Interviewer: Which surface does the binder cover? The target is a DUF4440 domain-containing protein from Phyllobacterium: MNFFGSSISELLPFFVRSSVVSDSSSDVALWEMERGFWLSDAAYYTTFLAPDCIMVFPEPPGVLVGDEIIAALDKAPRWNKIEMQNQSLVSLDPHVAVLTYRATAQRGSEPAYEALCSSIYTHANSQWLLVHHQQTPLAVRPETANKPEGSEQWLEGKPTRGRSKSSKAG

The starting design is a 72-residue minibinder: MKYKMTEKEKEEAKKTYRKMKKEDPELFEYLTEEDLLKELEKDWKGWKEMFPFLEAAVEVLAKRFKREKKKQ

Here is the predicted structure of the unmutated complex.
């Protein structure tokens, strides 16, 4: 049987065993991979990004495809902290997974970046690869946007400054 | 309303474009210097926030223009 190539049919027992273990250990591995795409450098992307992966961001840059994604992060500082909340993984079949979550990312002294995110991974050649990622940025709350230096001042839809008053025992 | 590039920033973009095009002419087959400046000025603040290094923004735009032309 050669629909999948000869090496795949010889490995069926091991591949089936991996599929059965699937949800727990694959889930952990996929969430670790997702963290990697936030925190790691271009070498990580070269290893785990599918060749024609599509990423969708607000403009700019908008939609990036394939090696445009790697070019976009070349020499750039990466996020140095990522939190993922409301993580959900849906297995469409044994080799296709959809991840959704709320991201809170930080880098340098910039205000925290928040977005609703989705990613699609496909499994091929004993490896998961990222094939699609999209970020829907969320509005920054006034108190979380209370960072110093000069970025929030001209934005429309102005944050209300939360008062950071020290209270006194009184 | 519009995030204008300063003249210094425009000169830096032109110099970067010319250097990169000299190093890899095929990459810039479909992106002109004028196209580059037009794209960057659509939201210059956004480009600076997304791309700490100008070379990355220039390379992304050059690759995108090439990809978009190949769809014809």
């Amino acid at each position: 049987m050669n629909f999948f190539g000869s090496s795949i049919s010889e490995l069926l027992p091991f591949f089936v065993r991996s599929s059965v273990v699937s949800d727990s250990s694959s889930d952990v591995a996929l969430w670790e991979m997702e963290r990697g795409f936030w925190l790691s450098d271009a070498a990580y992307y070269t290893t785990f990004l599918a060749p024609d992966c599509i990423m969708v961001f607000p403009e700019p840059p908008g939609v990036l495809v394939g090696d445009e994604i790697i070019a976009a992060l070349d020499k750039a500082p990466r996020w140095n902290k990522i939190e993922m909340q409301n993580q959900s993984l849906v297995s469409l079949d044994p080799h296709v997974a959809v991840l959704t979550y709320r991201a809170t990312a930080q880098r340098g002294s910039e205000p925290a970046y928040e977005a609703l995110c989705s990613s699609i991974y496909t499994h091929a050649n004993s490896q998961w690869l990222l094939v699609h990622h999209q970020q829907t940025p969320l509005a920054v709350r006034p108190e979380t946007a209370n960072k110093p230096e000069g970025s929030e001042q001209w934005l429309e839809g102005k944050p209300t400054r939360g008062r950071s008053k020290s209270s006194k025992a009184g | 309303m519009k995030y204008k590039m300063t003249e210094k920033e425009k000169e830096e973009a032109k110099k970067t474009y010319r250097k990169m095009k000299k190093e890899d002419p095929e990459l810039f087959e479909y992106l002109t210097e004028e196209d580059l400046l037009k794209e960057l000025e659509k939201d210059w603040k956004g480009w600076k926030e997304m791309f700490p290094f100008l070379e990355a923004a220039v390379e992304v735009l050059a690759k995108r223009f090439k990809r978009e032309k190949k769809k014809q």

Designer: It covers a proline-rich target loop around Pro60 and Pro61, the adjoining strand, and the helix carrying Asp67 to Ala72. All structures and outcomes here are computed predictions, with no experimental check.

Interviewer: We begin with isoleucine in place of the binder's Glu59, which rests against target Ala71. Beneficial, detrimental or neutral?

Designer: Detrimental, in the prediction. The variant has no reliable bound arrangement, so contacts cannot explain why. The starting design remains the current lead.

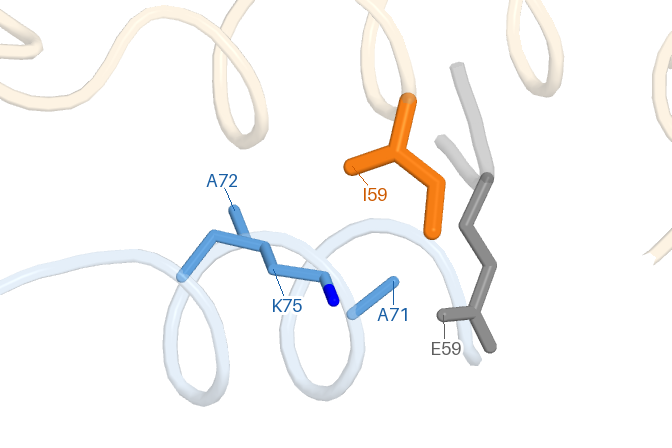
Isoleucine in place of Glu59 near target Ala71, Ala72 and Lys75, with the old side chain gray, the new one orange and target residues blue. Dashes in these pictures mark polar contacts in a single prediction; the text counts only contacts that most of the models share.

Interviewer: Binder Met50 lies against target Phe57 and Pro61. Does phenylalanine in its place improve binding?

Designer: Yes, predicted binding improves greatly, and this becomes the current lead. The ring keeps those contacts and reaches target Leu64. The binder shifts, bringing its Trp44 and Leu54 onto target Trp154. A broad, rigid ring probably fits this nonpolar patch better than flexible methionine.

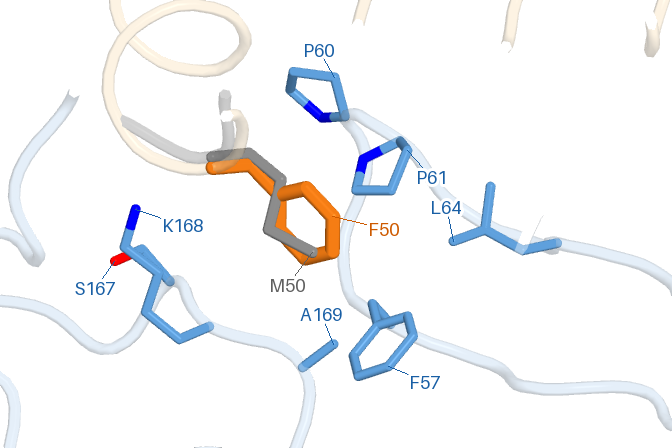
Phenylalanine in place of Met50, with target Phe57, Pro61 and Leu64.

Interviewer: Binder Phe51 touches target Pro61 and Ala72. Isoleucine in its place would impair recognition. True?

Designer: True, recognition is predicted to suffer. Isoleucine keeps only Ala72, and the binder moves, losing contacts with target Trp154 and Ala76. The ring's reach may help hold this lead in position.

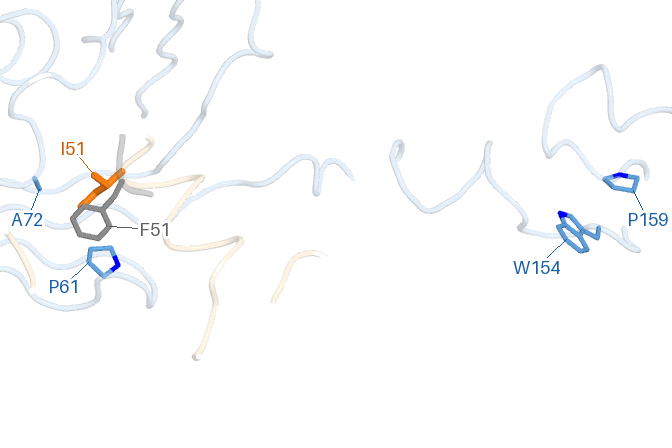
Isoleucine in place of Phe51, with target Pro61, Ala72 and Trp154.

Interviewer: Take methionine in place of the binder's Glu59, beside target Ala71. Stronger or weaker binding?

Designer: Weaker, as modelled. Methionine still meets Ala71, but the binder shifts and its Val60 loses that residue. Preserving a contact seems insufficient when a neighbour pays for it.

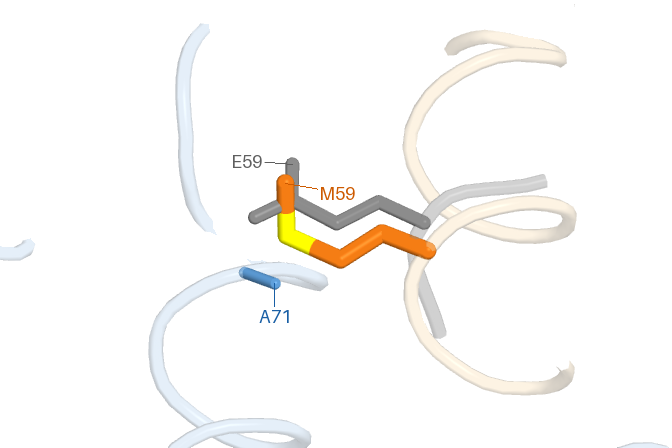
Methionine in place of Glu59, with target Ala71.

Interviewer: Binder Lys63 touches target Asp67, Glu68 and Ala71, forming a salt bridge with Asp67. What would leucine in its place do to engagement?

Designer: Probably strengthen it, by the prediction, so leucine joins the current lead. The binder adjusts, and leucine lies against Asp67 and Glu68, without the bridge or the Ala71 contact. Surface salt bridges compete with water, so compact packing may be worth more here.

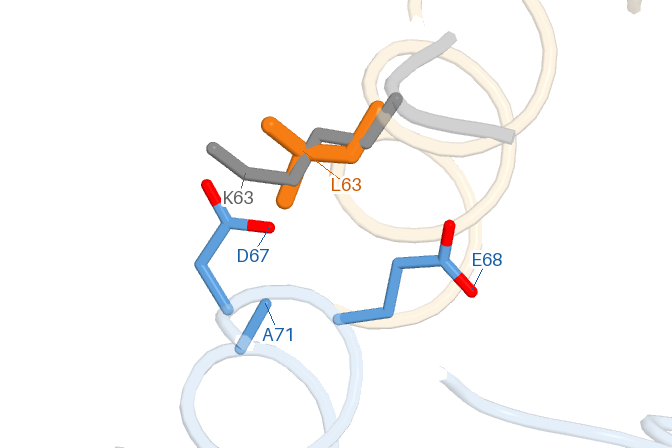
Leucine in place of Lys63, with target Asp67, Glu68 and Ala71.

Interviewer: What is the outcome of proline in place of Phe53, a binder loop residue that grazes target Lys75 and Ala76?

Designer: A reduction in expected binding. The binder moves, and proline only brushes Lys75. Its constrained backbone may suit the loop poorly, or the larger ring may be missed.

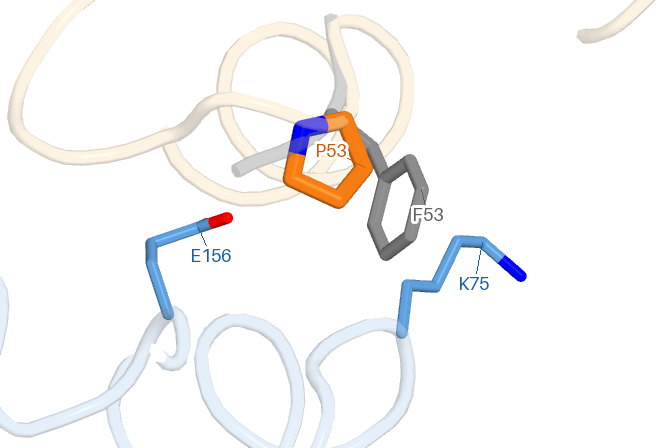
Proline in place of Phe53, with target Lys75 and Glu156.

Interviewer: Binder Gly46, in the third helix, just skims target Pro60. How would you label serine in its place?

Designer: Strongly detrimental, according to the prediction. Serine makes fuller contact with Pro60, but added contact need not help. Possibly even a small polar side chain crowds the helix's approach to that loop.

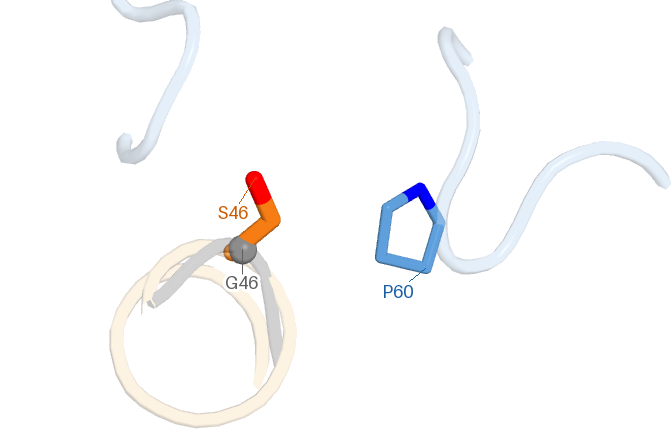
Serine in place of Gly46, with target Pro60.

Interviewer: Binder Arg64 hydrogen-bonds to the backbone of target Pro61 and Val63. Does asparagine in its place improve binding?

Designer: No, it makes predicted binding worse. The binder shifts, and those bonds give way to a backbone hydrogen bond with target Glu68. Asparagine is probably too short to reach arginine's partners.

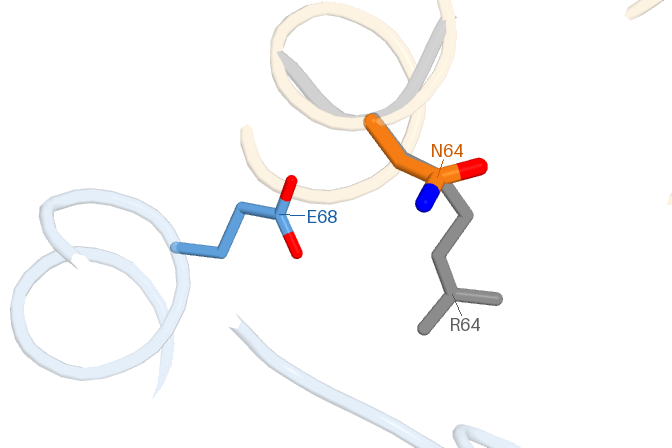
Asparagine in place of Arg64, with target Glu68.

Interviewer: Suppose I claim that valine in place of the binder's Glu59, against target Ala71, impairs recognition. True?

Designer: True, in the modelled complex. Valine still touches Ala71, so the contacts offer little explanation. With isoleucine and methionine also faring worse, I infer that this position prefers a polar or charged side chain.

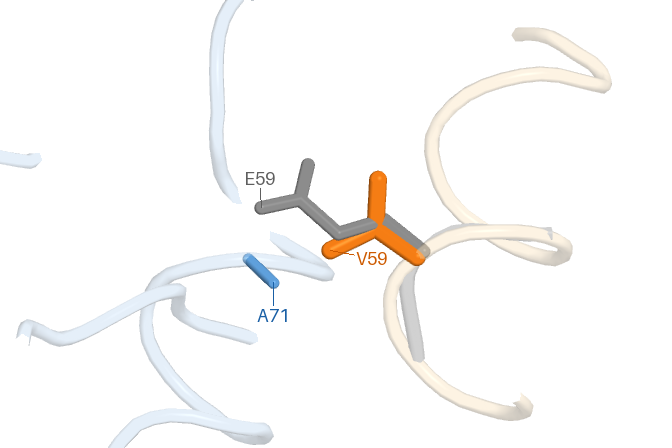
Valine in place of Glu59, with target Ala71.

Interviewer: Consider phenylalanine in place of the binder's Arg64, which bonds to the target backbone at Pro61 and Val63. Stronger or weaker?

Designer: Weaker predicted binding. The ring only grazes target Glu68, although binder Pro52 gains contact with target Pro77. Like asparagine, phenylalanine loses arginine's bonds, suggesting that both length and hydrogen-bond donors matter.

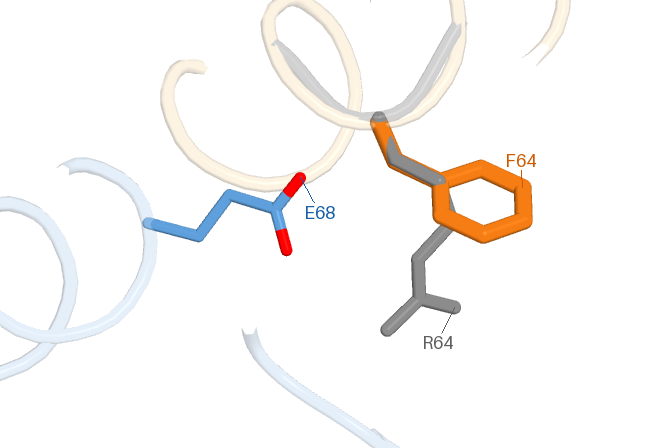
Phenylalanine in place of Arg64, with target Glu68.

Interviewer: Glu9, in the binder's first helix, has no lasting target contact. What follows from aspartate in its place?

Designer: Probably no change in computed engagement, and the lead stays. The binder shifts, but aspartate finds no stable partner either, as one might expect for a conservative substitution outside the interface.

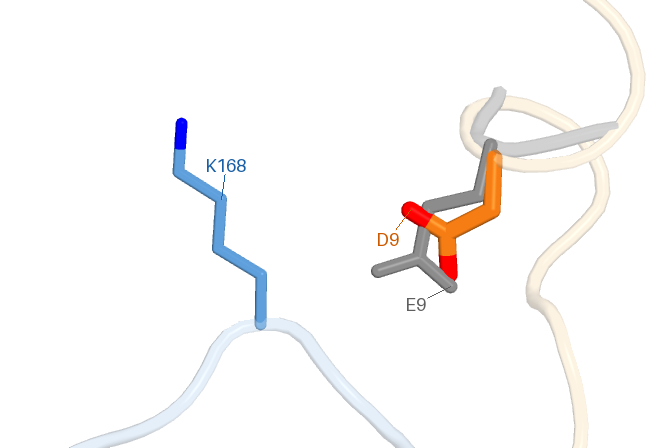
Aspartate in place of Glu9, with target Lys168.

Interviewer: Binder Ala56 lightly touches target Ala71 and Ala72. What comes of asparagine in its place?

Designer: A predicted improvement, which carries into the current lead. Asparagine hydrogen-bonds to the backbone of target Ala71 and Asp74 and rests on Ala72. As the binder resettles, its Pro52 meets target Pro77. The amide likely satisfies backbone groups exposed where the target helix ends, which alanine's methyl cannot do.

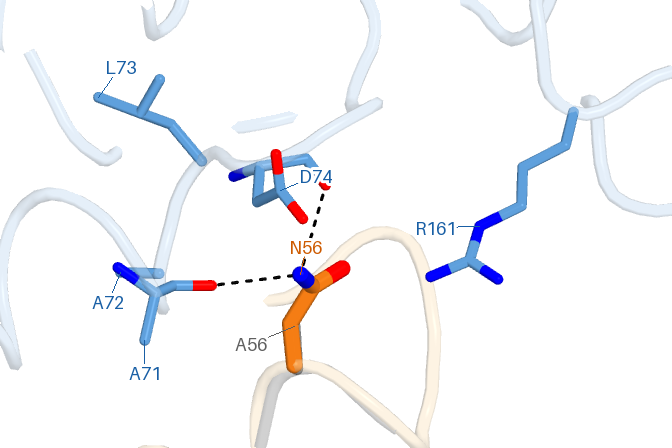
Asparagine in place of Ala56, with target Ala71, Ala72 and Asp74.

Interviewer: In this lead, binder Phe51 touches target Pro61, Ala72 and Trp154. Which label fits isoleucine in its place now?

Designer: Neutral, as predicted, so phenylalanine stays. Isoleucine again keeps only Ala72, and binder Pro52 loses target Pro77. The same substitution hurt earlier; perhaps Leu63 and Asn56 now steady the binder enough to make the ring less important.

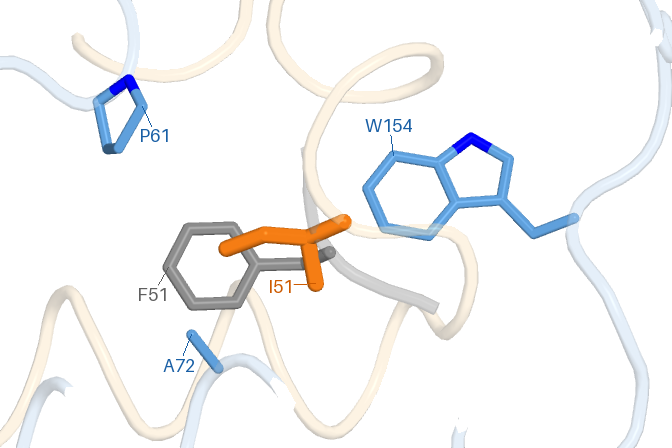
Isoleucine in place of Phe51, with target Pro61, Ala72 and Trp154.

Interviewer: Binder Ala57 brushes target Trp154. Does leucine in its place help binding?

Designer: No, modelled binding worsens. Leucine holds no lasting target contact, and the interface rearranges. Binder Phe50 trades target Phe57 for Pro60, and Asn56 gains a bond to target Ala72's backbone, but binder Asp43 and Lys48 leave target Pro60 and Trp154, respectively. The added bulk may disturb how the helices sit.

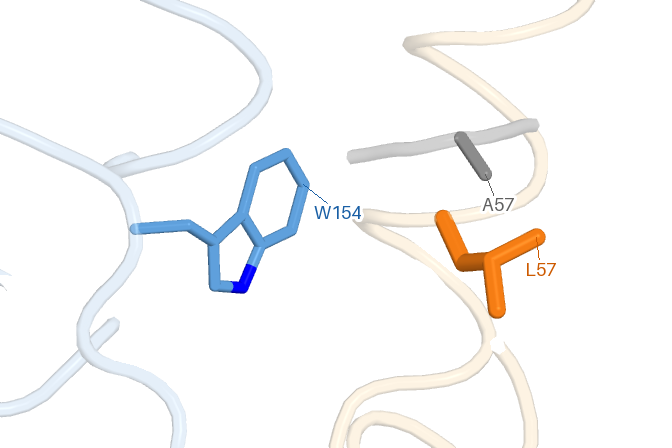
Leucine in place of Ala57, with target Trp154.

Interviewer: Binder Asp43 sits in a loop against target Pro60. Would leucine in its place impair recognition?

Designer: Yes, severely, in the prediction. No dependable bound arrangement emerges, so any reason is tentative. Aspartate just before a helix often stabilizes its first turn, something leucine cannot do in the same way.

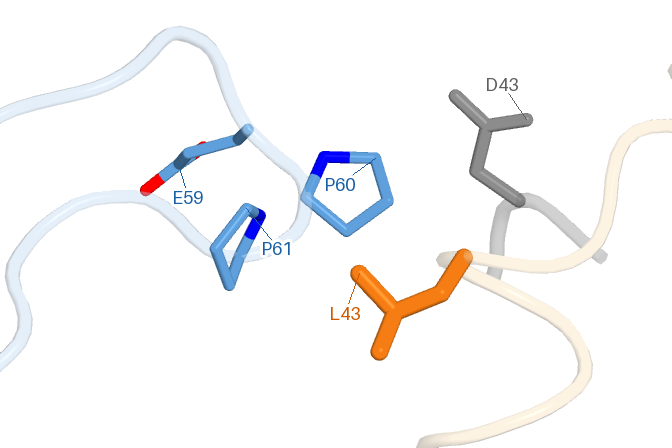
Leucine in place of Asp43, with target Glu59, Pro60 and Pro61.

Interviewer: Which design is best overall?

Designer: The one with phenylalanine in place of Met50, leucine in place of Lys63 and asparagine in place of Ala56. Its interface is confidently modelled, and its predicted binding far exceeds the starting design's: MKYKMTEKEKEEAKKTYRKMKKEDPELFEYLTEEDLLKELEKDWKGWKEFFPFLENAVEVLALRFKREKKKQ

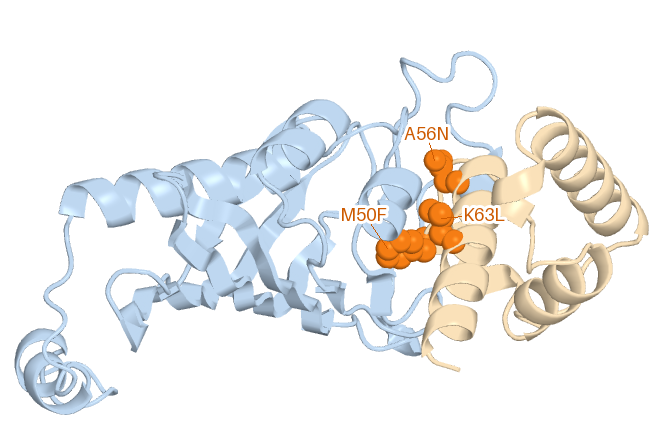
The whole final complex, target pale blue and binder pale orange, with side chains that differ from the start as orange spheres.

Interviewer: What does this target want from a binder?

Designer: The predictions favor aromatic packing around the target's proline-rich loop, especially binder Phe50 against Phe57 and Pro61, alongside binder Trp47 and Phe51, though the last can yield to isoleucine in the final design. They favor hydrogen bonds to the target backbone from long Arg64 and shorter Asn56, and compact Leu63 against the target helix. Binder Lys48 and Leu54 cover target Trp154, Val60 covers Ala71 and Ala72, and Arg67 pairs with Glu68, though these positions go unvaried.

In the binder, the predictions favor keeping Gly46 and Ala57 small, and avoiding proline at 53, nonpolar replacements for Asp43 or Glu59, and substitutions that sacrifice Arg64's hydrogen bonds.